# Nanobody mutations at the interface with a Pseudomonas regulator

The target was a putative transcriptional regulator from Pseudomonas.

Target sequence: MELRSAFGRVLQWMRVKQKLTQEDFANVSSRTYISTLERGRYVPTIEKLDTIAPVLGVHPVTLLVGSYALKESRSAKDLLAQIAQEAERMGLEAALPELGKSTRQS

Starting nanobody, numbered sequentially along the chain: QLQLVESGGGLVQAGGSLRLSCTASGSGHNMGWFRQGPGKEREFVAYINWKGTSTYYADSVKGRFTISRDNAKNTLYLQMNSLKSEDTAVYYCAAYYYSKYSRLVWGKGTRVTVSS

A model of the two together, with the target as the first chain:
Amino acid sequence: MELRSAFGRVLQWMRVKQKLTQEDFANVSSRTYISTLERGRYVPTIEKLDTIAPVLGVHPVTLLVGSYALKESRSAKDLLAQIAQEAERMGLEAALPELGKSTRQS
Amino acid sequence: QLQLVESGGGLVQAGGSLRLSCTASGSGHNMGWFRQGPGKEREFVAYINWKGTSTYYADSVKGRFTISRDNAKNTLYLQMNSLKSEDTAVYYCAAYYYSKYSRLVWGKGTRVTVSS
């Protein structure tokens, strides 16, 4: 299935599991936009994902892991293991302090 | 800044009950309880969403512990029944704080000791 459809299904599933309505996102998004996402019409920007995920009590990456696992017909556990291995191989943890430094000195 | 203060810990005999409280300085947070036993890593105990409409429990406490909240008082509760010696731990209140950073914010903890 397409990523937008997988995202919409995972979003709806998490919302229903939390016993929330689409109106419960009103402080960060419109009900119409949430409904549109759940129907698989759009994929949100990363910034929009950052505002939506907290309503569900999850990290935005949790929504993405579920979405890609569903899209790719694979377990979320296997996907997380691949992500961890790739981050280690690339040296991401060692790079984070350097990437976090300001490029402008005050 | 979000601050969390736990209370209600103490010494209790096995089979007894205890209720923990956590007062938050702000509202609207998804919250939970974690615990750290002697020589163990901190572990998840229970979760409740910001609206109080959904809860989740670690298998080790299901049926014995109940998480609840009073949003008018910004207070989180953990009712602990049928306590066992393995429930001995420092219990931490946690909030899913998504203001500037996506992270858990922790209280200082309250000690629960279950004697046989």
């Amino acid at each position: 299935m397409e990523l937008r459809s997988a995202f919409g299904r995972v979003l709806q599933w998490m919302r229903v599991k939390q016993k929330l309505t689409q109106e419960d996102f009103a402080n960060v998004s419109s009900r119409t936009y949430i409904s549109t996402l759940e129907r698989g019409r759009y994929v949100p920007t990363i910034e929009k994902l950052d505002t939506i995920a907290p309503v569900l009590g999850v990290h935005p990456v949790t929504l993405l892991v579920g979405s890609y696992a569903l899209k790719e017909s694979r377990s979320a556990k296997d996907l997380l293991a691949q992500i961890a291995q790739e981050a280690e191989r690339m040296g991401l943890e060692a790079a984070l302090p350097e990437l976090g430094k300001s490029t402008r000195q005050s | 800044q979000l601050q969390l203060v736990e209370s209600g810990g103490g010494l209790v005999q096995a089979g007894g009950s205890l209720r923990l409280s956590c007062t938050a300085s702000g509202s609207g947070h998804n919250m939970g309880w974690f615990r750290q036993g002697p020589g163990k890593e901190r572990e998840f105990v229970a979760y409740i969403n910001w609206k109080g409409t959904s809860t989740y429990y670690a298998d080790s406490v299901k049926g014995r512990f109940t998480i609840s909240r009073d949003n008018a008082k910004n207070t989180l509760y953990l009712q602990m029944n049928s306590l066992k010696s393995e429930d001995t731990a420092v219990y931490y209140c946690a909030a899913y704080y998504y203001s500037k950073y996506s992270r858990l914010v922790w209280g200082k903890g309250t000690r629960v000791t279950v004697s046989s």

Every structure and binding effect described here was computed, not measured.

## Step 1: S54Q

Binder Ser54, which lay against target Gln18, became glutamine. The model indicated impaired binding, and the starting design remained the baseline. The variant could not be placed reliably; the longer side chain may have crowded the site.

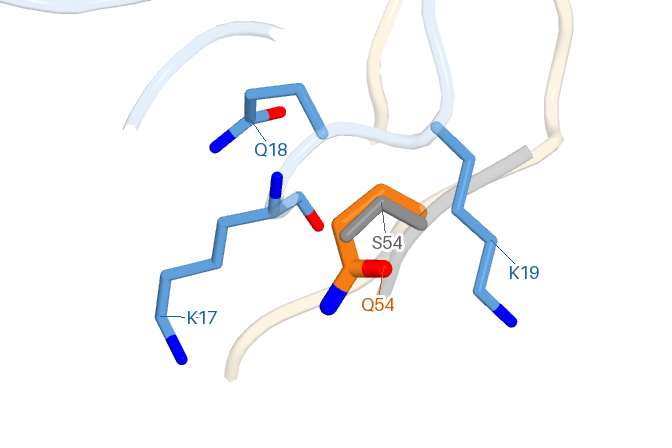
S54Q near target Lys17, Gln18 and Lys19, with the old side chain gray, the new one orange and target residues blue. Dashes in these pictures mark polar contacts in a single prediction; the discussion ignores those that don't recur across predictions.

## Step 2: Y47F

Y47F removed the hydroxyl from binder Tyr47, a hydrogen-bond partner of target Gln18. The prediction was better binding, and the variant became the baseline. Phe47 only grazed target Gln18 and Gly57, while binder Tyr96 gained contact with Gly57. The hydrogen bond may not have repaid the cost of burying a polar group.

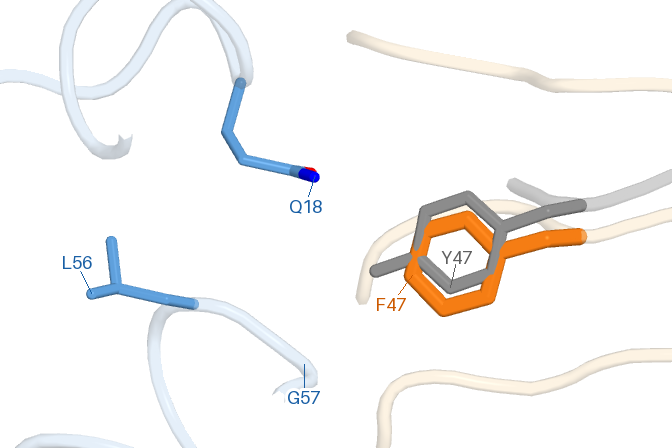
Y47F with target Gln18, Leu56 and Gly57.

## Step 3: T53D

Binder Thr53 hydrogen-bonded to the backbone of target Gln18 and rested against Lys19. Aspartate here was predicted to strongly disfavor binding and was dropped. No dependable pose emerged. Despite the nearby lysine, a carboxylate may have been unsuitable because it cannot donate a hydrogen bond as threonine can.

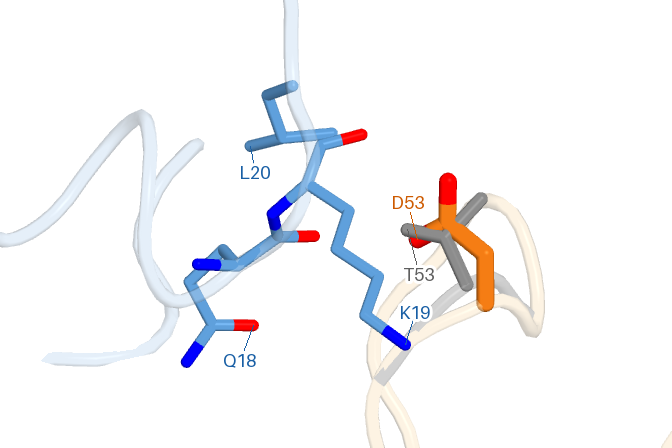
T53D overlaid on the baseline pose, with target Gln18, Lys19 and Leu20.

## Step 4: Y98K

Lysine replaced binder Tyr98, which sat against target Pro54. Modelled binding was severely impaired, so tyrosine stayed. The variant's placement was uncertain, but a flexible, charged chain was probably a poor substitute for an aromatic face against proline.

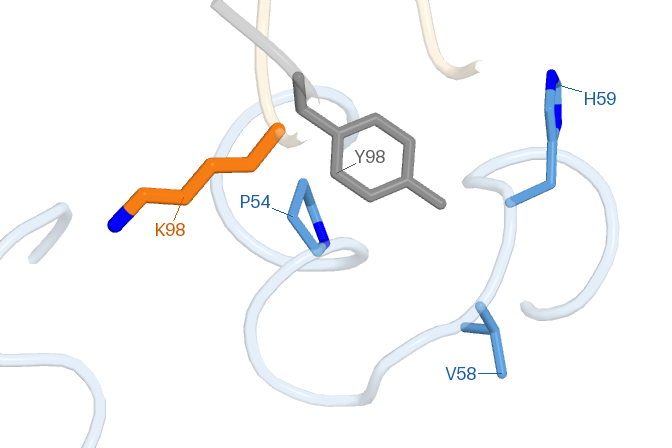
Y98K overlaid on the baseline pose, with target Pro54, Val58 and His59.

## Step 5: F47V, N49R, W50Y and S102F

Binder Asn49 hydrogen-bonded to target Gln18, and binder Trp50 covered target Leu20, Asp24 and Val55, bonding to the Val55 backbone. Both were mutated alongside the lightly engaged Phe47 and Ser102. The prediction was much worse binding, and the baseline stood. No reliable complex was obtained; arginine's bulk may have disturbed the Gln18 site, although no mutation was isolated.

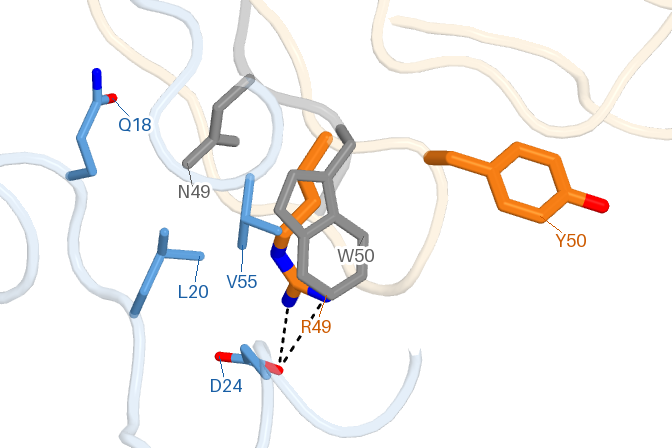
N49R and W50Y with target Gln18, Leu20, Asp24 and Val55.

## Step 6: W50F and K51Y

Binder Trp50 and Lys51 both contacted target Leu20 and Asp24, with Lys51 forming a salt bridge to the latter. Together, W50F and K51Y strongly disfavored computed binding and were discarded. The pose was unresolved. Losing the positive charge, the indole hydrogen-bond donor or both could have been responsible.

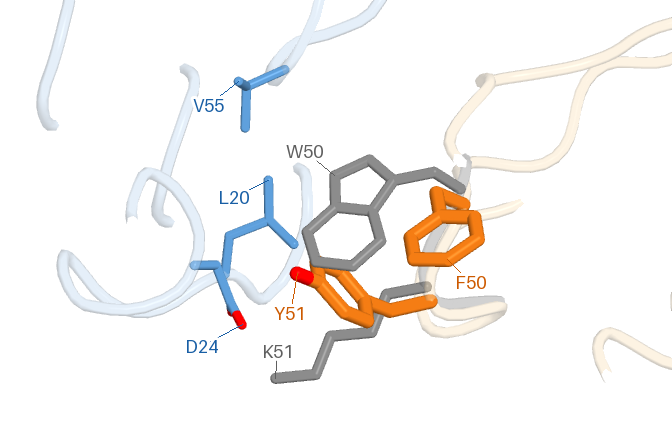
W50F and K51Y overlaid on the baseline pose, with target Leu20, Asp24 and Val55.

## Step 7: W50H

Binder Trp50, spanning target Leu20, Asp24 and Val55, became histidine. The model showed greatly impaired binding, and tryptophan was retained. His50 touched only Leu20, suggesting that the smaller ring could not bridge the patch in this baseline.

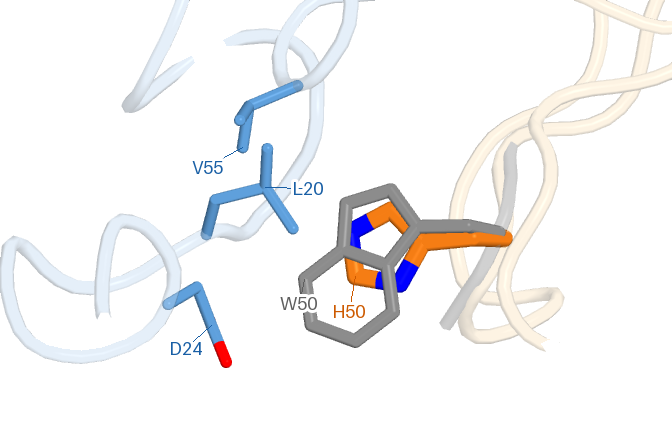
W50H with target Leu20, Asp24 and Val55.

## Step 8: N30I and N49Q

Binder Asn30 hydrogen-bonded to the target Pro54 backbone and touched Gly57, while binder Asn49 bonded to target Gln18. For N30I with N49Q, the forecast was far worse binding, and neither was kept. New contacts could not be assigned. Glutamine's extra methylene may have misplaced the amide, though isoleucine could also have contributed.

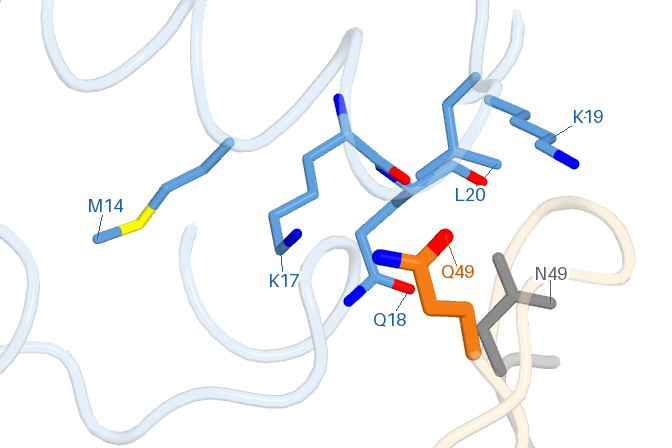
N49Q overlaid on the baseline pose, with target Met14 and Lys17 through Leu20.

## Step 9: N49S

Binder Asn49 hydrogen-bonded to both the backbone and side chain of target Gln18. Serine at this position strongly disfavored predicted binding and was rejected. No trustworthy pose resulted; serine was probably too short to reproduce the amide's bonds.

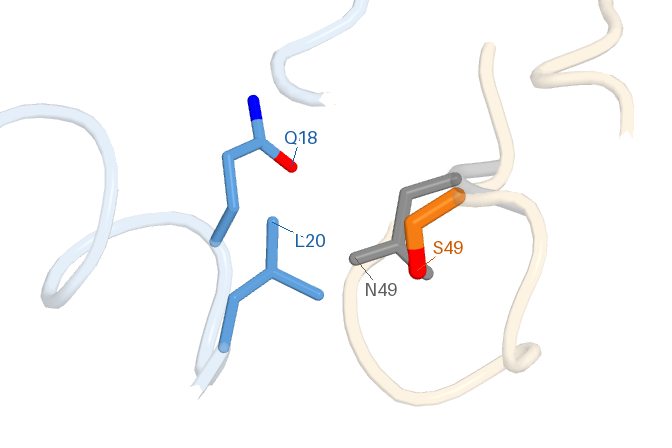
N49S with target Gln18 and Leu20.

## Step 10: F47V, N49P, T53N and S54G

This step changed binder Phe47, Asn49, Thr53 and Ser54, all bordering target Gln18. The model reported heavily impaired binding, leaving the baseline unchanged. The binder had no well-defined position. Proline's inability to donate hydrogen bonds was one plausible cause among several.

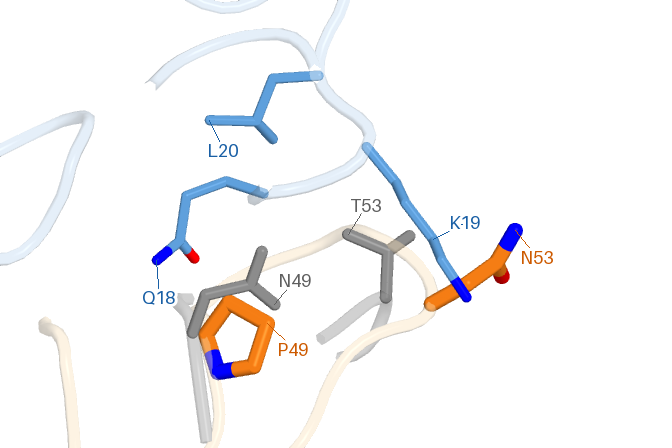
T53N and N49P overlaid on the baseline pose, with target Gln18, Lys19 and Leu20.

## Step 11: N30P and S54A

Proline replaced binder Asn30, which bonded to the target Pro54 backbone, and alanine replaced binder Ser54 beside target Gln18. Better binding was predicted, and both entered the baseline. Pro30 nestled against target Pro54 and Gly57, Ala54 kept the Gln18 contact, and binder Tyr56 reached target Lys17. Binder Trp50, however, lost its contacts with target Leu20 and Val55, including the hydrogen bond. Loop stiffening or nonpolar packing may have compensated, but neither mutation could be credited alone.

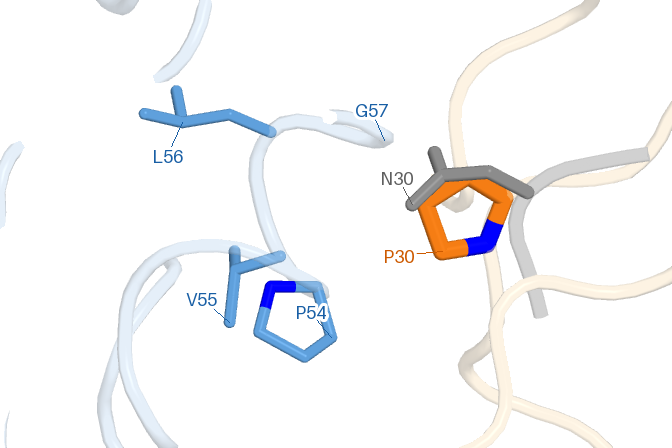
N30P with target Pro54, Val55, Leu56 and Gly57.

## Step 12: A54S, Y96H, Y98R and R103M

Before these mutations, binder Ala54 touched target Gln18, Tyr96 touched target Gly57, and Tyr98 touched target Asp50 and Pro54. Binder Arg103 formed a salt bridge with target Asp50 and met His59 and Pro60. The expectation was much worse binding, and the set was abandoned. With no reliable pose, lost aromatic packing and lost charge pairing both remained possible explanations.

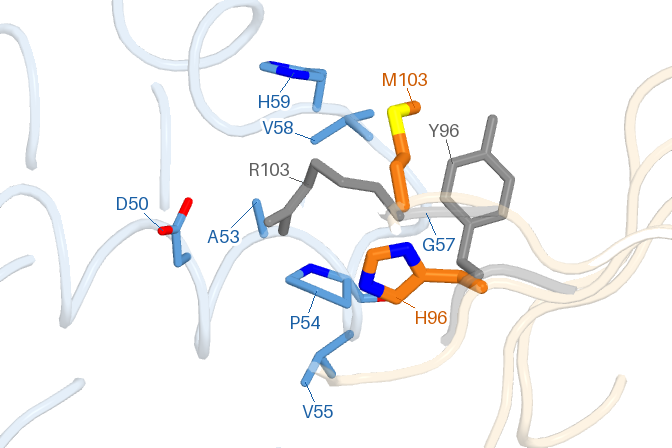
R103M and Y96H overlaid on the baseline pose, with target residues including Asp50, Pro54, Gly57 and His59.

## Step 13: K51T and Y96W

Binder Lys51 paired with target Asp24, and binder Tyr96 lay on target Gly57. K51T with Y96W strongly disfavored modelled binding and was not adopted. The geometry was uncertain. Threonine could not supply the salt bridge, and tryptophan may have been too bulky.

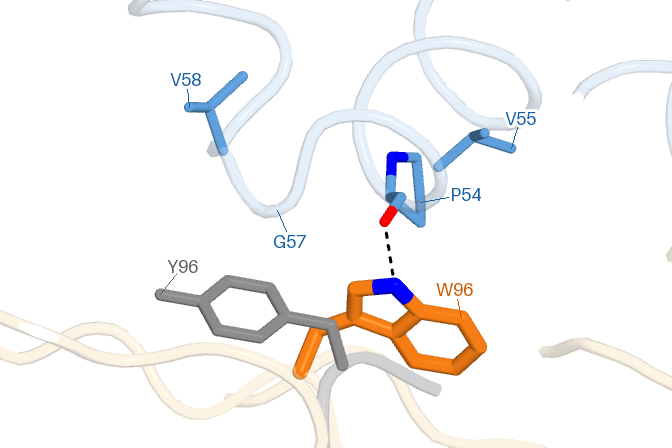
Y96W with target Pro54, Val55, Gly57 and Val58.

## Step 14: F47Y, A54G, K100R and R103E

Binder Phe47 touched target Gly57, Ala54 touched target Gln18, and Arg103 paired with target Asp50; Lys100 had no stable partner. The model returned sharply impaired binding, and the baseline held. Tyr47 hydrogen-bonded to target Gln18 and the Leu56 backbone, while binder Gly54 and Thr53 gained bonds to the target backbone at Gln18 and Lys19, respectively. Neither Arg100 nor Glu103 engaged steadily. Charge reversal near Asp50 or the restored hydroxyl may have outweighed the added bonds.

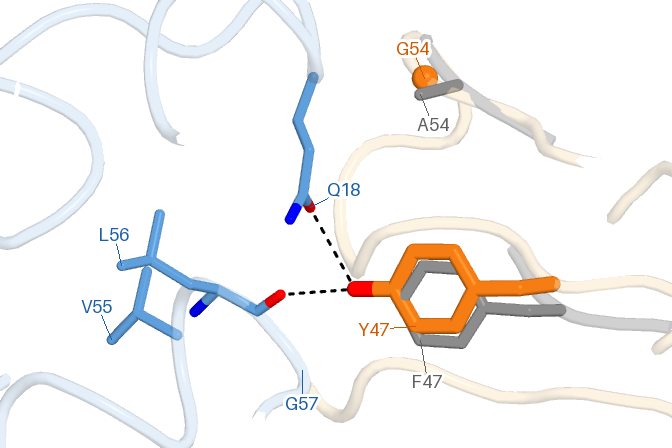
F47Y and A54G with target Gln18, Val55, Leu56 and Gly57.

## Step 15: G28K and H29Y

Binder Gly28 and His29, neither in lasting contact with the target, became lysine and tyrosine. The computed verdict was better binding, and both were carried forward. Lys28 just brushed target Asn27 and Tyr29 remained unengaged, so the contacts did not explain the gain.

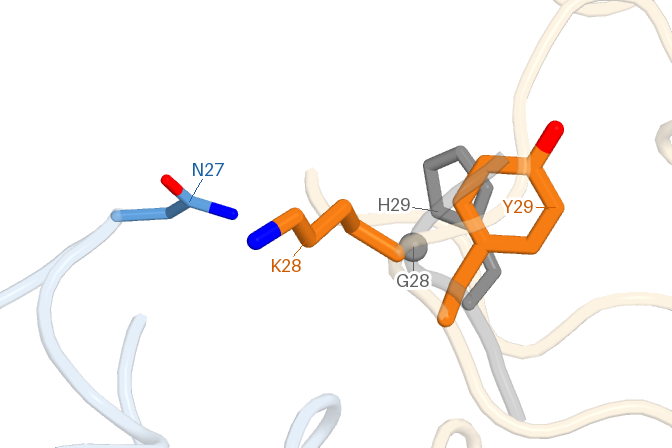
G28K and H29Y with target Asn27.

## Step 16: Y97D

Binder Tyr97 had no persistent target contact. Aspartate here disfavored predicted binding and was set aside. Asp97 also lacked a partner, although binder Tyr96 gained contacts with target Pro54 and Val58 and a hydrogen bond to the Gly57 backbone. These gains left the decline unexplained.

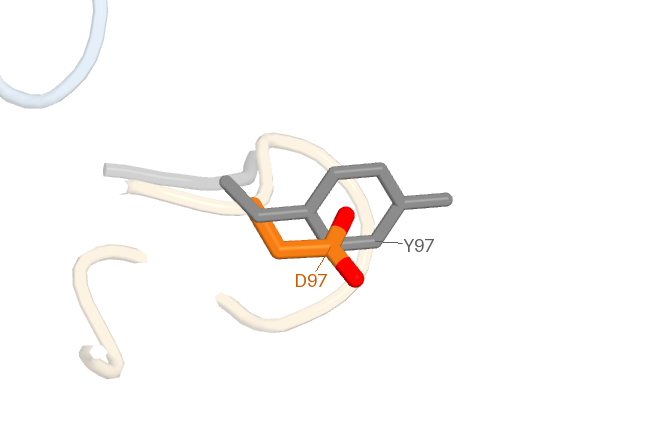
Y97D, with no target residue near enough to draw.

## Step 17: W50H, Y97D, S102G and R103K

In this baseline, binder Trp50 touched only target Asp24, and binder Tyr97, Ser102 and Arg103 had no stable contacts. The model indicated improved binding for the combined mutations, which formed the new baseline. His50 contacted target Leu20 and Asp24, Asp97 skimmed target Pro54, Gly102 skimmed target His59 and Pro60, and Lys103 stayed free. Binder Tyr96 made the same gains as in step 16. Since W50H and Y97D had each been unfavorable alone, their effects probably depended on the surrounding sequence.

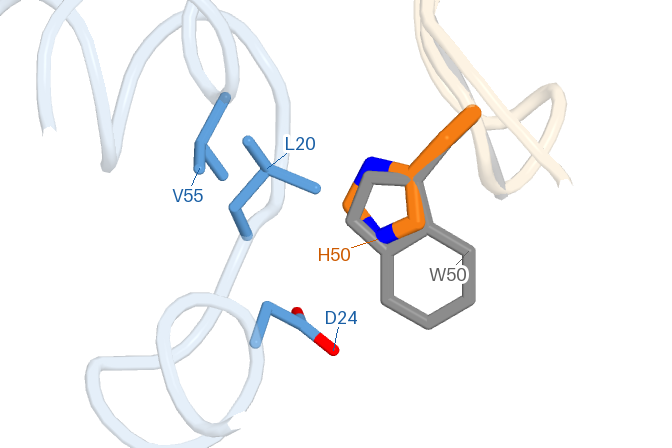
W50H with target Leu20, Asp24 and Val55.

## Step 18: F47Y and H50W

Binder Phe47, against target Gly57, and His50, against target Leu20 and Asp24, reverted to their starting identities. The prediction was far worse binding, and both reversions were rejected. Tyr47 kept the Gly57 contact and hydrogen-bonded to target Gln18 and the Leu56 backbone, whereas Trp50 reached only Asp24. Hydroxyl burial, loss of the Leu20 contact or both may have been costly.

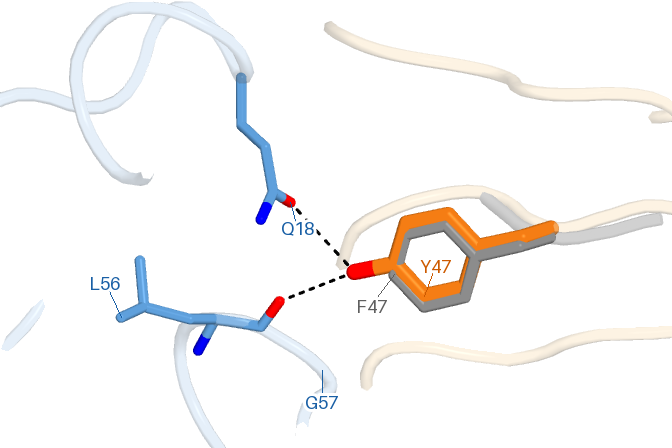
F47Y with target Gln18, Leu56 and Gly57.

## The combined mutations

The best design came from step 17 and was predicted to bind far better than the start, with a confidently modelled interface. It carried G28K, H29Y, N30P, Y47F, W50H, S54A, Y97D, S102G and R103K.

Final sequence: QLQLVESGGGLVQAGGSLRLSCTASGSKYPMGWFRQGPGKEREFVAFINHKGTATYYADSVKGRFTISRDNAKNTLYLQMNSLKSEDTAVYYCAAYDYSKYGKLVWGKGTRVTVSS

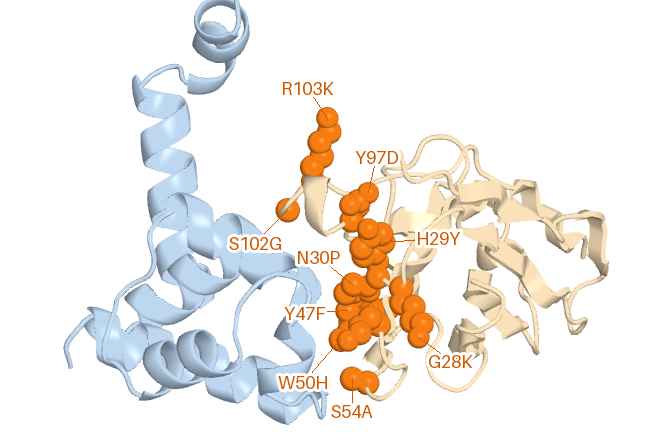
The final complex, with the target pale blue, the binder pale orange and side chains differing from the start as orange spheres.

Along target Lys17 to Asp24, the predictions favored binder Asn49 and Thr53 for hydrogen bonds to the Gln18 backbone, a small residue at binder position 54, and Tyr56 against target Lys17. Binder His50 and Lys51 covered target Leu20 and Asp24, with lysine supplying a salt bridge, although the preferred ring at position 50 appeared to depend on context.

Around target Pro54 to Val58, they favored packing by rings: binder Pro30, Phe47, Tyr96 and Tyr98. Tyr98 also reached target Asn27 and Val28, and binder Tyr101 extended the interface to target Asp50 and Thr51.

The predictions argued against replacing binder Asn49, and against aspartate at 53, glutamine at 54, a positive charge at 98 and tyrosine at 47. Variants lacking Lys51 also fared poorly, though each carried another mutation. Additional hydrogen bonds did not by themselves ensure better predicted binding.